Biochemist: The target is a bacterial group II intron maturase-specific domain-containing protein.

Target sequence: MTGSSLADLAREINPIVRGWIGYYGRFYPSELVKSLKRINHYLMRWAMQKYKRLRRRRMRAWDGLGKAARLYPGLFAHWKLVRP

Starting nanobody sequence: EVQLVESGGGLVQPGGSLRLSCAASGRTSSIKVMAWFRQAPGQEREFVAGIIVLLGLTLYADSVRGRFTNSRDNSKNTLYLQMNSLRAEDTAVYYCAAAPKVNVPLMQGLDGYDYWGQGTLVTVSS

Structural biologist: All structures and outcomes here are computed predictions, untested by experiment.

Biochemist: Numbering sequentially along each chain, what does G109->L in the binder's CDR3 do?

Structural biologist: G109 has no steady contact with the target. The swap is predicted to boost binding, so this candidate becomes the baseline. Leucine makes no lasting contact either, so any benefit may be indirect, perhaps through the loop's shape.

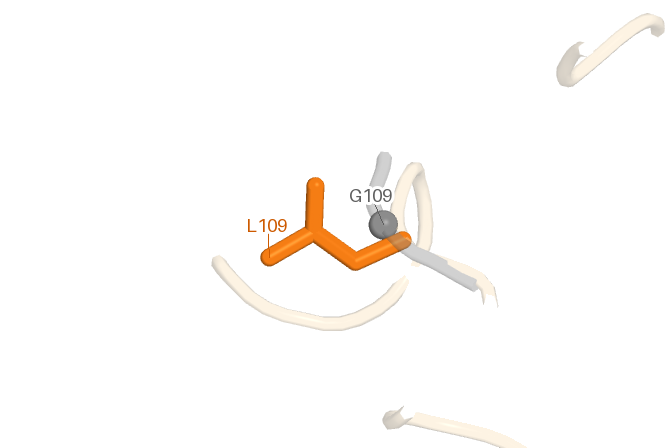
G109->L, with the old side chain gray and the new one orange; target residues, blue in close-ups, are too distant to appear. Throughout, dashed lines are the polar contacts of just the one model drawn; the discussion ignores those that don't recur across predictions.

Biochemist: With L109 in place, what about Q108->A next door?

Structural biologist: Q108 hydrogen-bonds to target Y23. The predicted loss is large, and the baseline stands. Alanine cannot form that bond and has no steady target contact, which may account for the loss, although an altered loop conformation could also contribute.

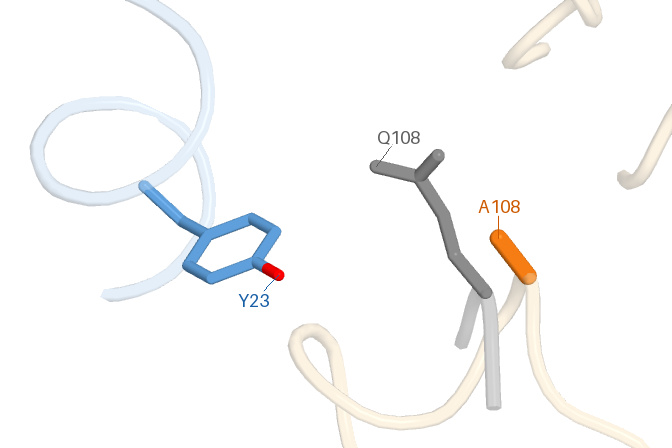
Q108->A beside target Y23.

Biochemist: And P105->I, also in CDR3?

Structural biologist: P105 rests against target Y23. Predicted binding is reduced, so the swap is dropped. Isoleucine only grazes the tyrosine, suggesting that its branched shape fits there less well than the proline ring.

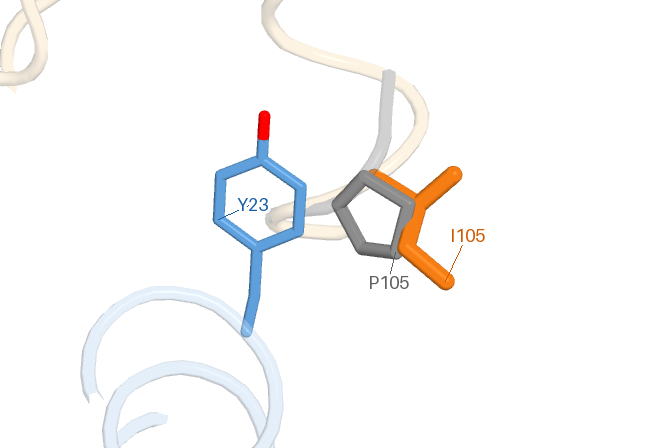
P105->I with target Y23.

Biochemist: How does V102->I fare?

Structural biologist: This CDR3 valine lies against target I16. The swap is computed to be unfavorable, and valine stays. Isoleucine meets the same residue, so the contacts don't explain the difference.

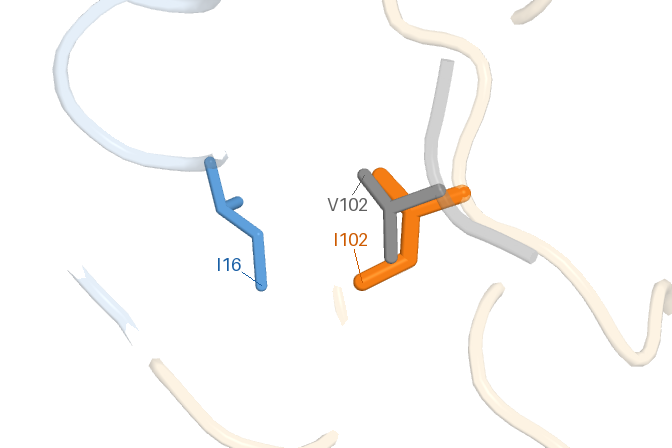
V102->I next to target I16.

Biochemist: Over in CDR2, what happens with L55->P?

Structural biologist: L55 nestles against target I13 and Y42. Proline is predicted to diminish binding and is not kept. It retains I13 but trades Y42 for I39. Binder L54 gains contact with target E12 and I13, and binder T58 hydrogen-bonds to target R38, while framework residues D62 and R65 lose their hold on target Y28. Proline may reshape the loop and shift the binder at a net cost.

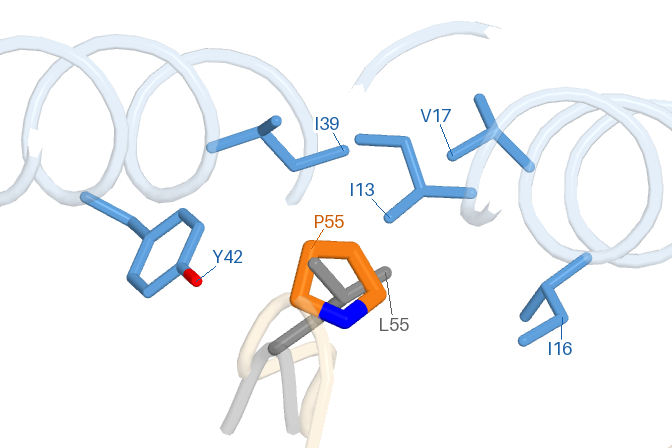
L55->P among target I13, I16, V17, I39 and Y42.

Biochemist: What about its neighbor, L54->D?

Structural biologist: L54 leans on target Y42. This swap is predicted to be very harmful, so leucine remains. The candidate cannot be placed reliably on the target, leaving its contacts unknown. A short, charged side chain is probably a poor substitute for leucine against an aromatic ring.

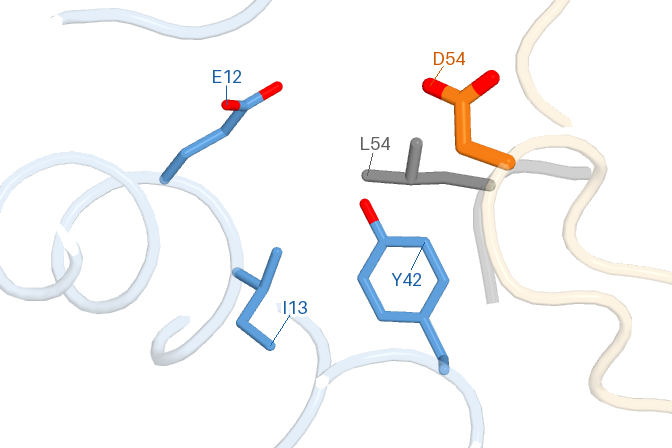
L54->D laid onto the baseline's pose, with target E12, I13 and Y42.

Biochemist: And L59->F?

Structural biologist: L59, in CDR2, touches target W20, Y24 and Y28. The result is a predicted loss, and the baseline holds. Phenylalanine keeps W20 and Y24 but loses Y28, and a salt bridge between binder R65 and target E31 disappears. The larger, more rigid ring may nudge the nearby framework out of position.

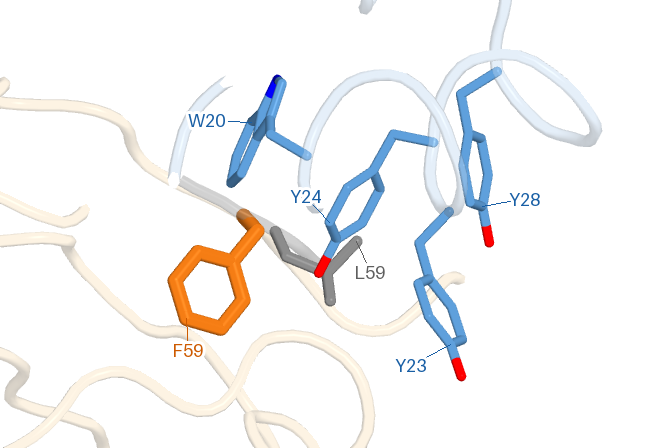
L59->F amid target W20, Y23, Y24 and Y28.

Biochemist: What comes of V102->T together with V104->M?

Structural biologist: In CDR3, V102 contacts target I16, while V104 sits against target G19, W20 and Y23. Predicted binding is sharply reduced, and neither swap is kept. No dependable binding arrangement emerges. Threonine brings a hydroxyl to a nonpolar contact and methionine may be too long for its site, but their effects cannot be separated.

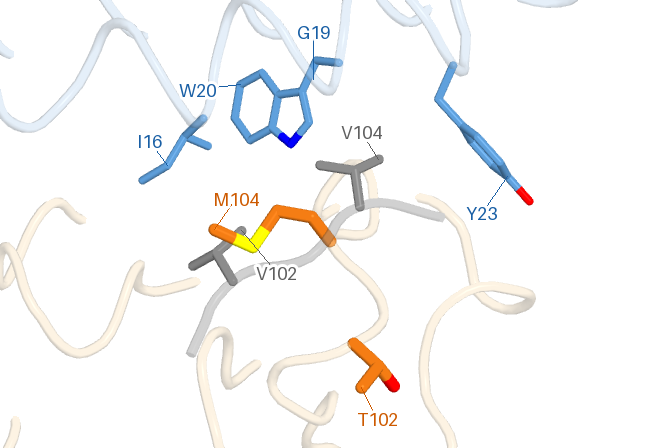
V102->T and V104->M with target I16, G19, W20 and Y23.

Biochemist: Back in CDR2, how about L55->Q?

Structural biologist: The baseline leucine contacts target I13 and Y42. Glutamine is computed to be strongly unfavorable and is set aside. The binder's placement becomes uncertain, plausibly because a polar amide is costly to bury there. Together with the proline result, this suggests the site favors leucine's combination of reach and nonpolar surface.

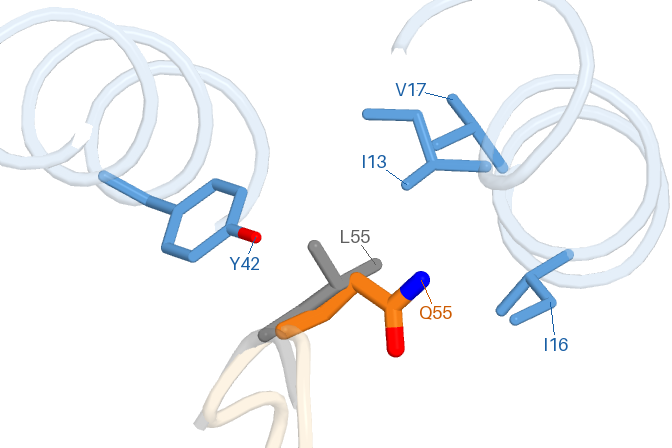
L55->Q superimposed on the baseline's pose, near target I13, I16, V17 and Y42.

Biochemist: What do I52->T and V104->E do as a pair?

Structural biologist: I52 in CDR2 touches target I16 and W20, and V104 in CDR3 meets target G19, W20 and Y23. The pair brings a large predicted loss, so the baseline is retained. There is no trustworthy pose to inspect. Both swaps put polar groups against a largely hydrophobic surface, and either or both could be responsible.

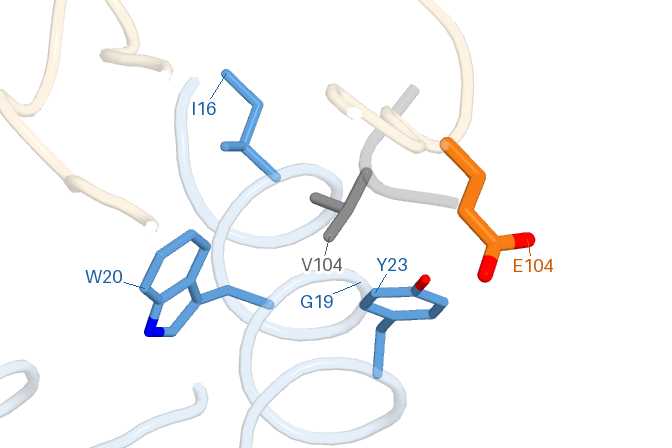
V104->E laid onto the baseline's pose, with target I16, G19, W20 and Y23.

Biochemist: And I52->W alone?

Structural biologist: That replaces the same isoleucine against target I16 and W20. It is predicted to diminish binding, and isoleucine stays. Tryptophan keeps those partners and adds target I13 and V17. Meanwhile binder L55 moves from target I13 to I39, binder L57 gains target R38, and binder R65 loses its salt bridge to target E31. The bulky ring seems to win its contacts by displacing its neighbors.

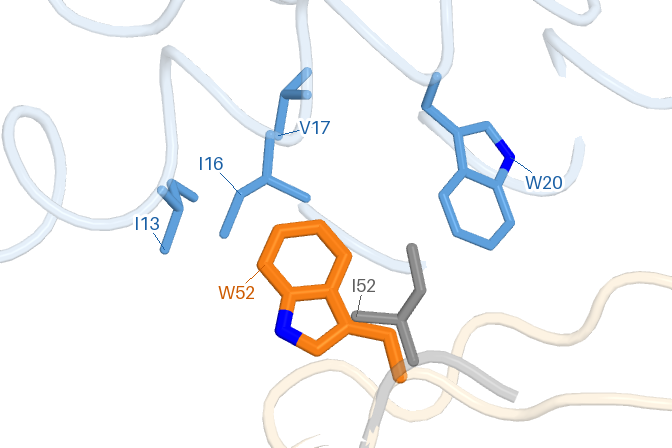
I52->W against target I13, I16, V17 and W20.

Biochemist: How does P105->G with L109->P turn out?

Structural biologist: Within CDR3, P105 lies against target Y23, while L109 has no steady partner on the target. The combination is predicted to be very harmful and is discarded. The modelled complex is too uncertain to assign contacts. Glycine loosens a backbone and proline restricts it, so the loop may change shape, though neither swap can be singled out.

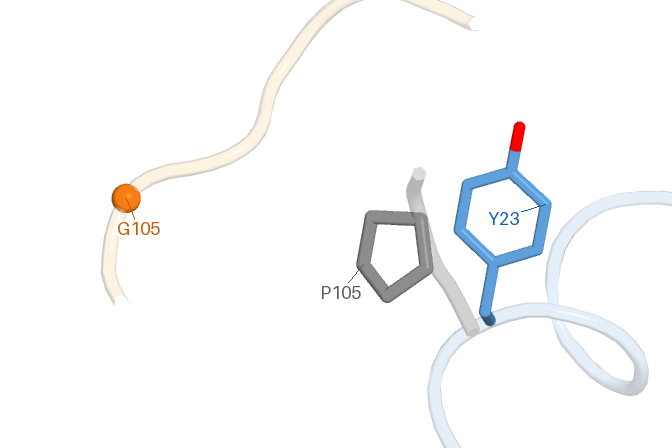
P105->G overlaid on the baseline's pose, beside target Y23.

Biochemist: What about L57->F and T58->F in CDR2?

Structural biologist: L57 fits against target W20, S35 and I39, whereas T58 just brushes target W20 and Y24. Predicted binding is greatly reduced, leaving the baseline as it is. This candidate has no reliable placement. Two aromatic rings may crowd the interface, but the share due to each is unknown.

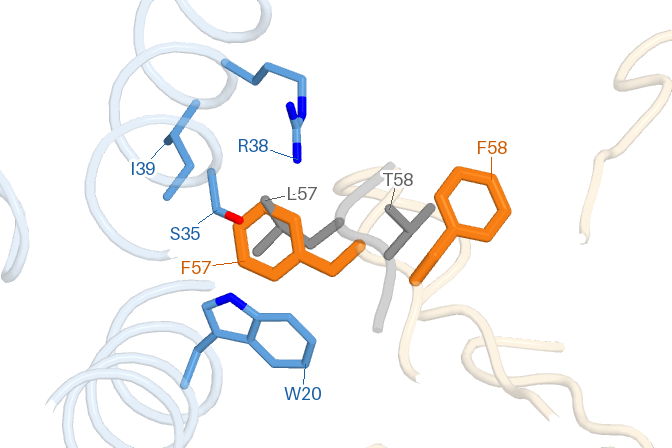
L57->F and T58->F with target W20, S35, R38 and I39.

Biochemist: And V104->L by itself?

Structural biologist: This is the CDR3 valine against target G19, W20 and Y23. Leucine is computed to be unfavorable, so valine remains. The new side chain keeps G19 and W20 but loses Y23. Since both residues are hydrophobic, shape probably matters: compact valine may sit better over the small glycine in the target's helix.

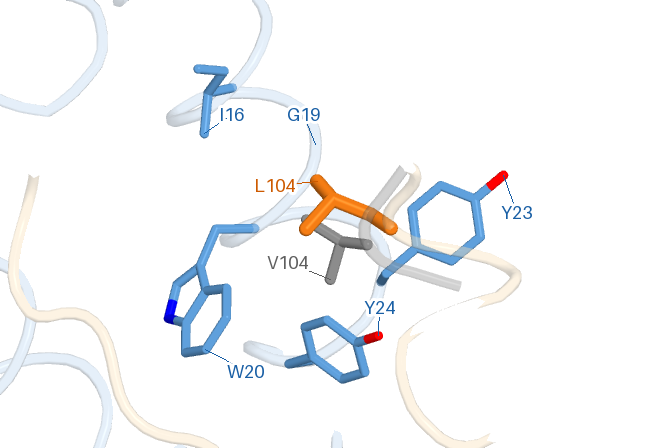
V104->L among target I16, G19, W20, Y23 and Y24.

Biochemist: What happens with G56->L plus T58->Q?

Structural biologist: Both CDR2 residues make only glancing contact, G56 with target R38 and T58 with target W20 and Y24. The pair gives a predicted loss and is not carried forward. L56 still only skims R38, and Q58 skims just W20. The longer side chains appear to add no useful packing, and losing glycine's flexibility may strain the loop, though neither effect is isolated.

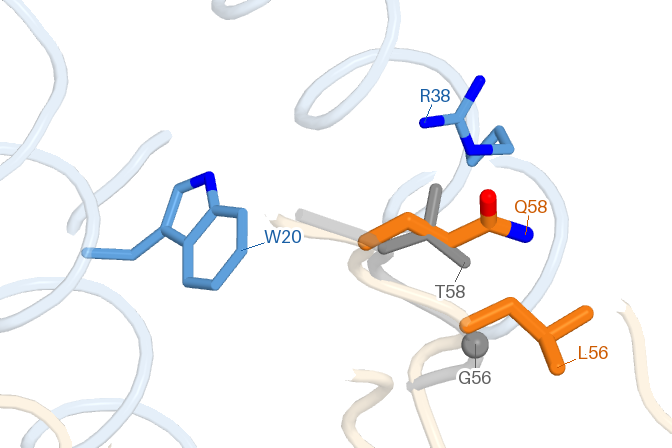
G56->L and T58->Q near target W20 and R38.

Biochemist: How about P105->R with Q108->P?

Structural biologist: Both CDR3 residues engage target Y23, P105 through packing and Q108 through a hydrogen bond. Predicted binding is improved, and both swaps join the baseline. R105 lies against Y23, while P108 only grazes it. Elsewhere, the backbone of binder G56 gains a hydrogen bond to target R38, and binder L59 reaches Y23.

Arginine's long side chain can lie along an aromatic ring, and proline may steady the loop, but neither earns the credit alone. The Q108 hydrogen bond appears dispensable in this setting, despite the large predicted loss with alanine.

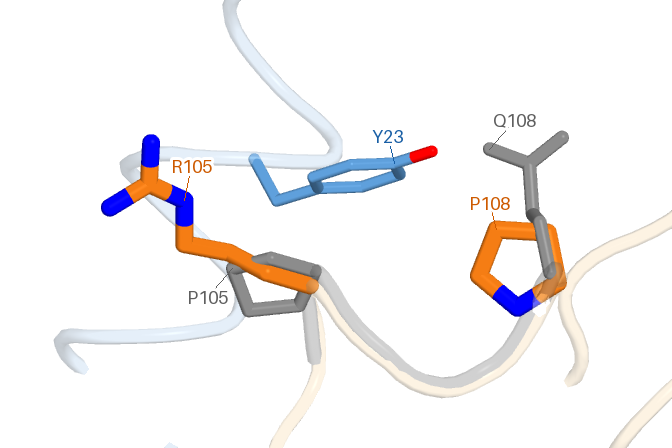
P105->R and Q108->P beside target Y23.

Biochemist: Which candidate is best overall?

Structural biologist: That one, carrying P105->R, Q108->P and G109->L. It shows a large predicted gain over the starting nanobody, and its interface is modelled with confidence.

Final sequence: EVQLVESGGGLVQPGGSLRLSCAASGRTSSIKVMAWFRQAPGQEREFVAGIIVLLGLTLYADSVRGRFTNSRDNSKNTLYLQMNSLRAEDTAVYYCAAAPKVNVRLMPLLDGYDYWGQGTLVTVSS

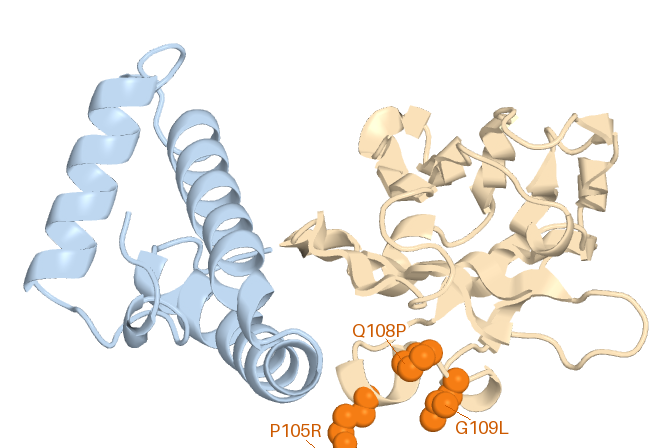
The whole final complex, with the target pale blue, the binder pale orange and side chains that differ from the start as orange spheres.

Biochemist: So what does this target want from a binder?

Structural biologist: The predictions favor medium-sized, nonpolar side chains against its helices. In CDR2, I52 covers target I16 and W20, L54 meets target Y42, and L55 spans target I13, I16 and Y42. Binder L57 sits against target W20, S35 and I39, and binder L59 against target W20, Y23 and Y24. In CDR3, compact valines are favored at 102, against target I16, and at 104, against target G19, W20 and Y23.

Around that core, the binder's G56 backbone hydrogen-bonds to target R38, and framework D62 and R65 engage target Y28. Binder R105 suits target Y23 when paired with P108, and leucine is preferred to glycine at 109 without any steady contact.

The predictions argue against polar or charged swaps in the hydrophobic core, proline at 55, and isoleucine at 105 or alanine at 108 on their own. They also discourage extra bulk at 52, 59, 102 and 104, where even a similar side chain, or one that touches more of the target, can reduce predicted binding.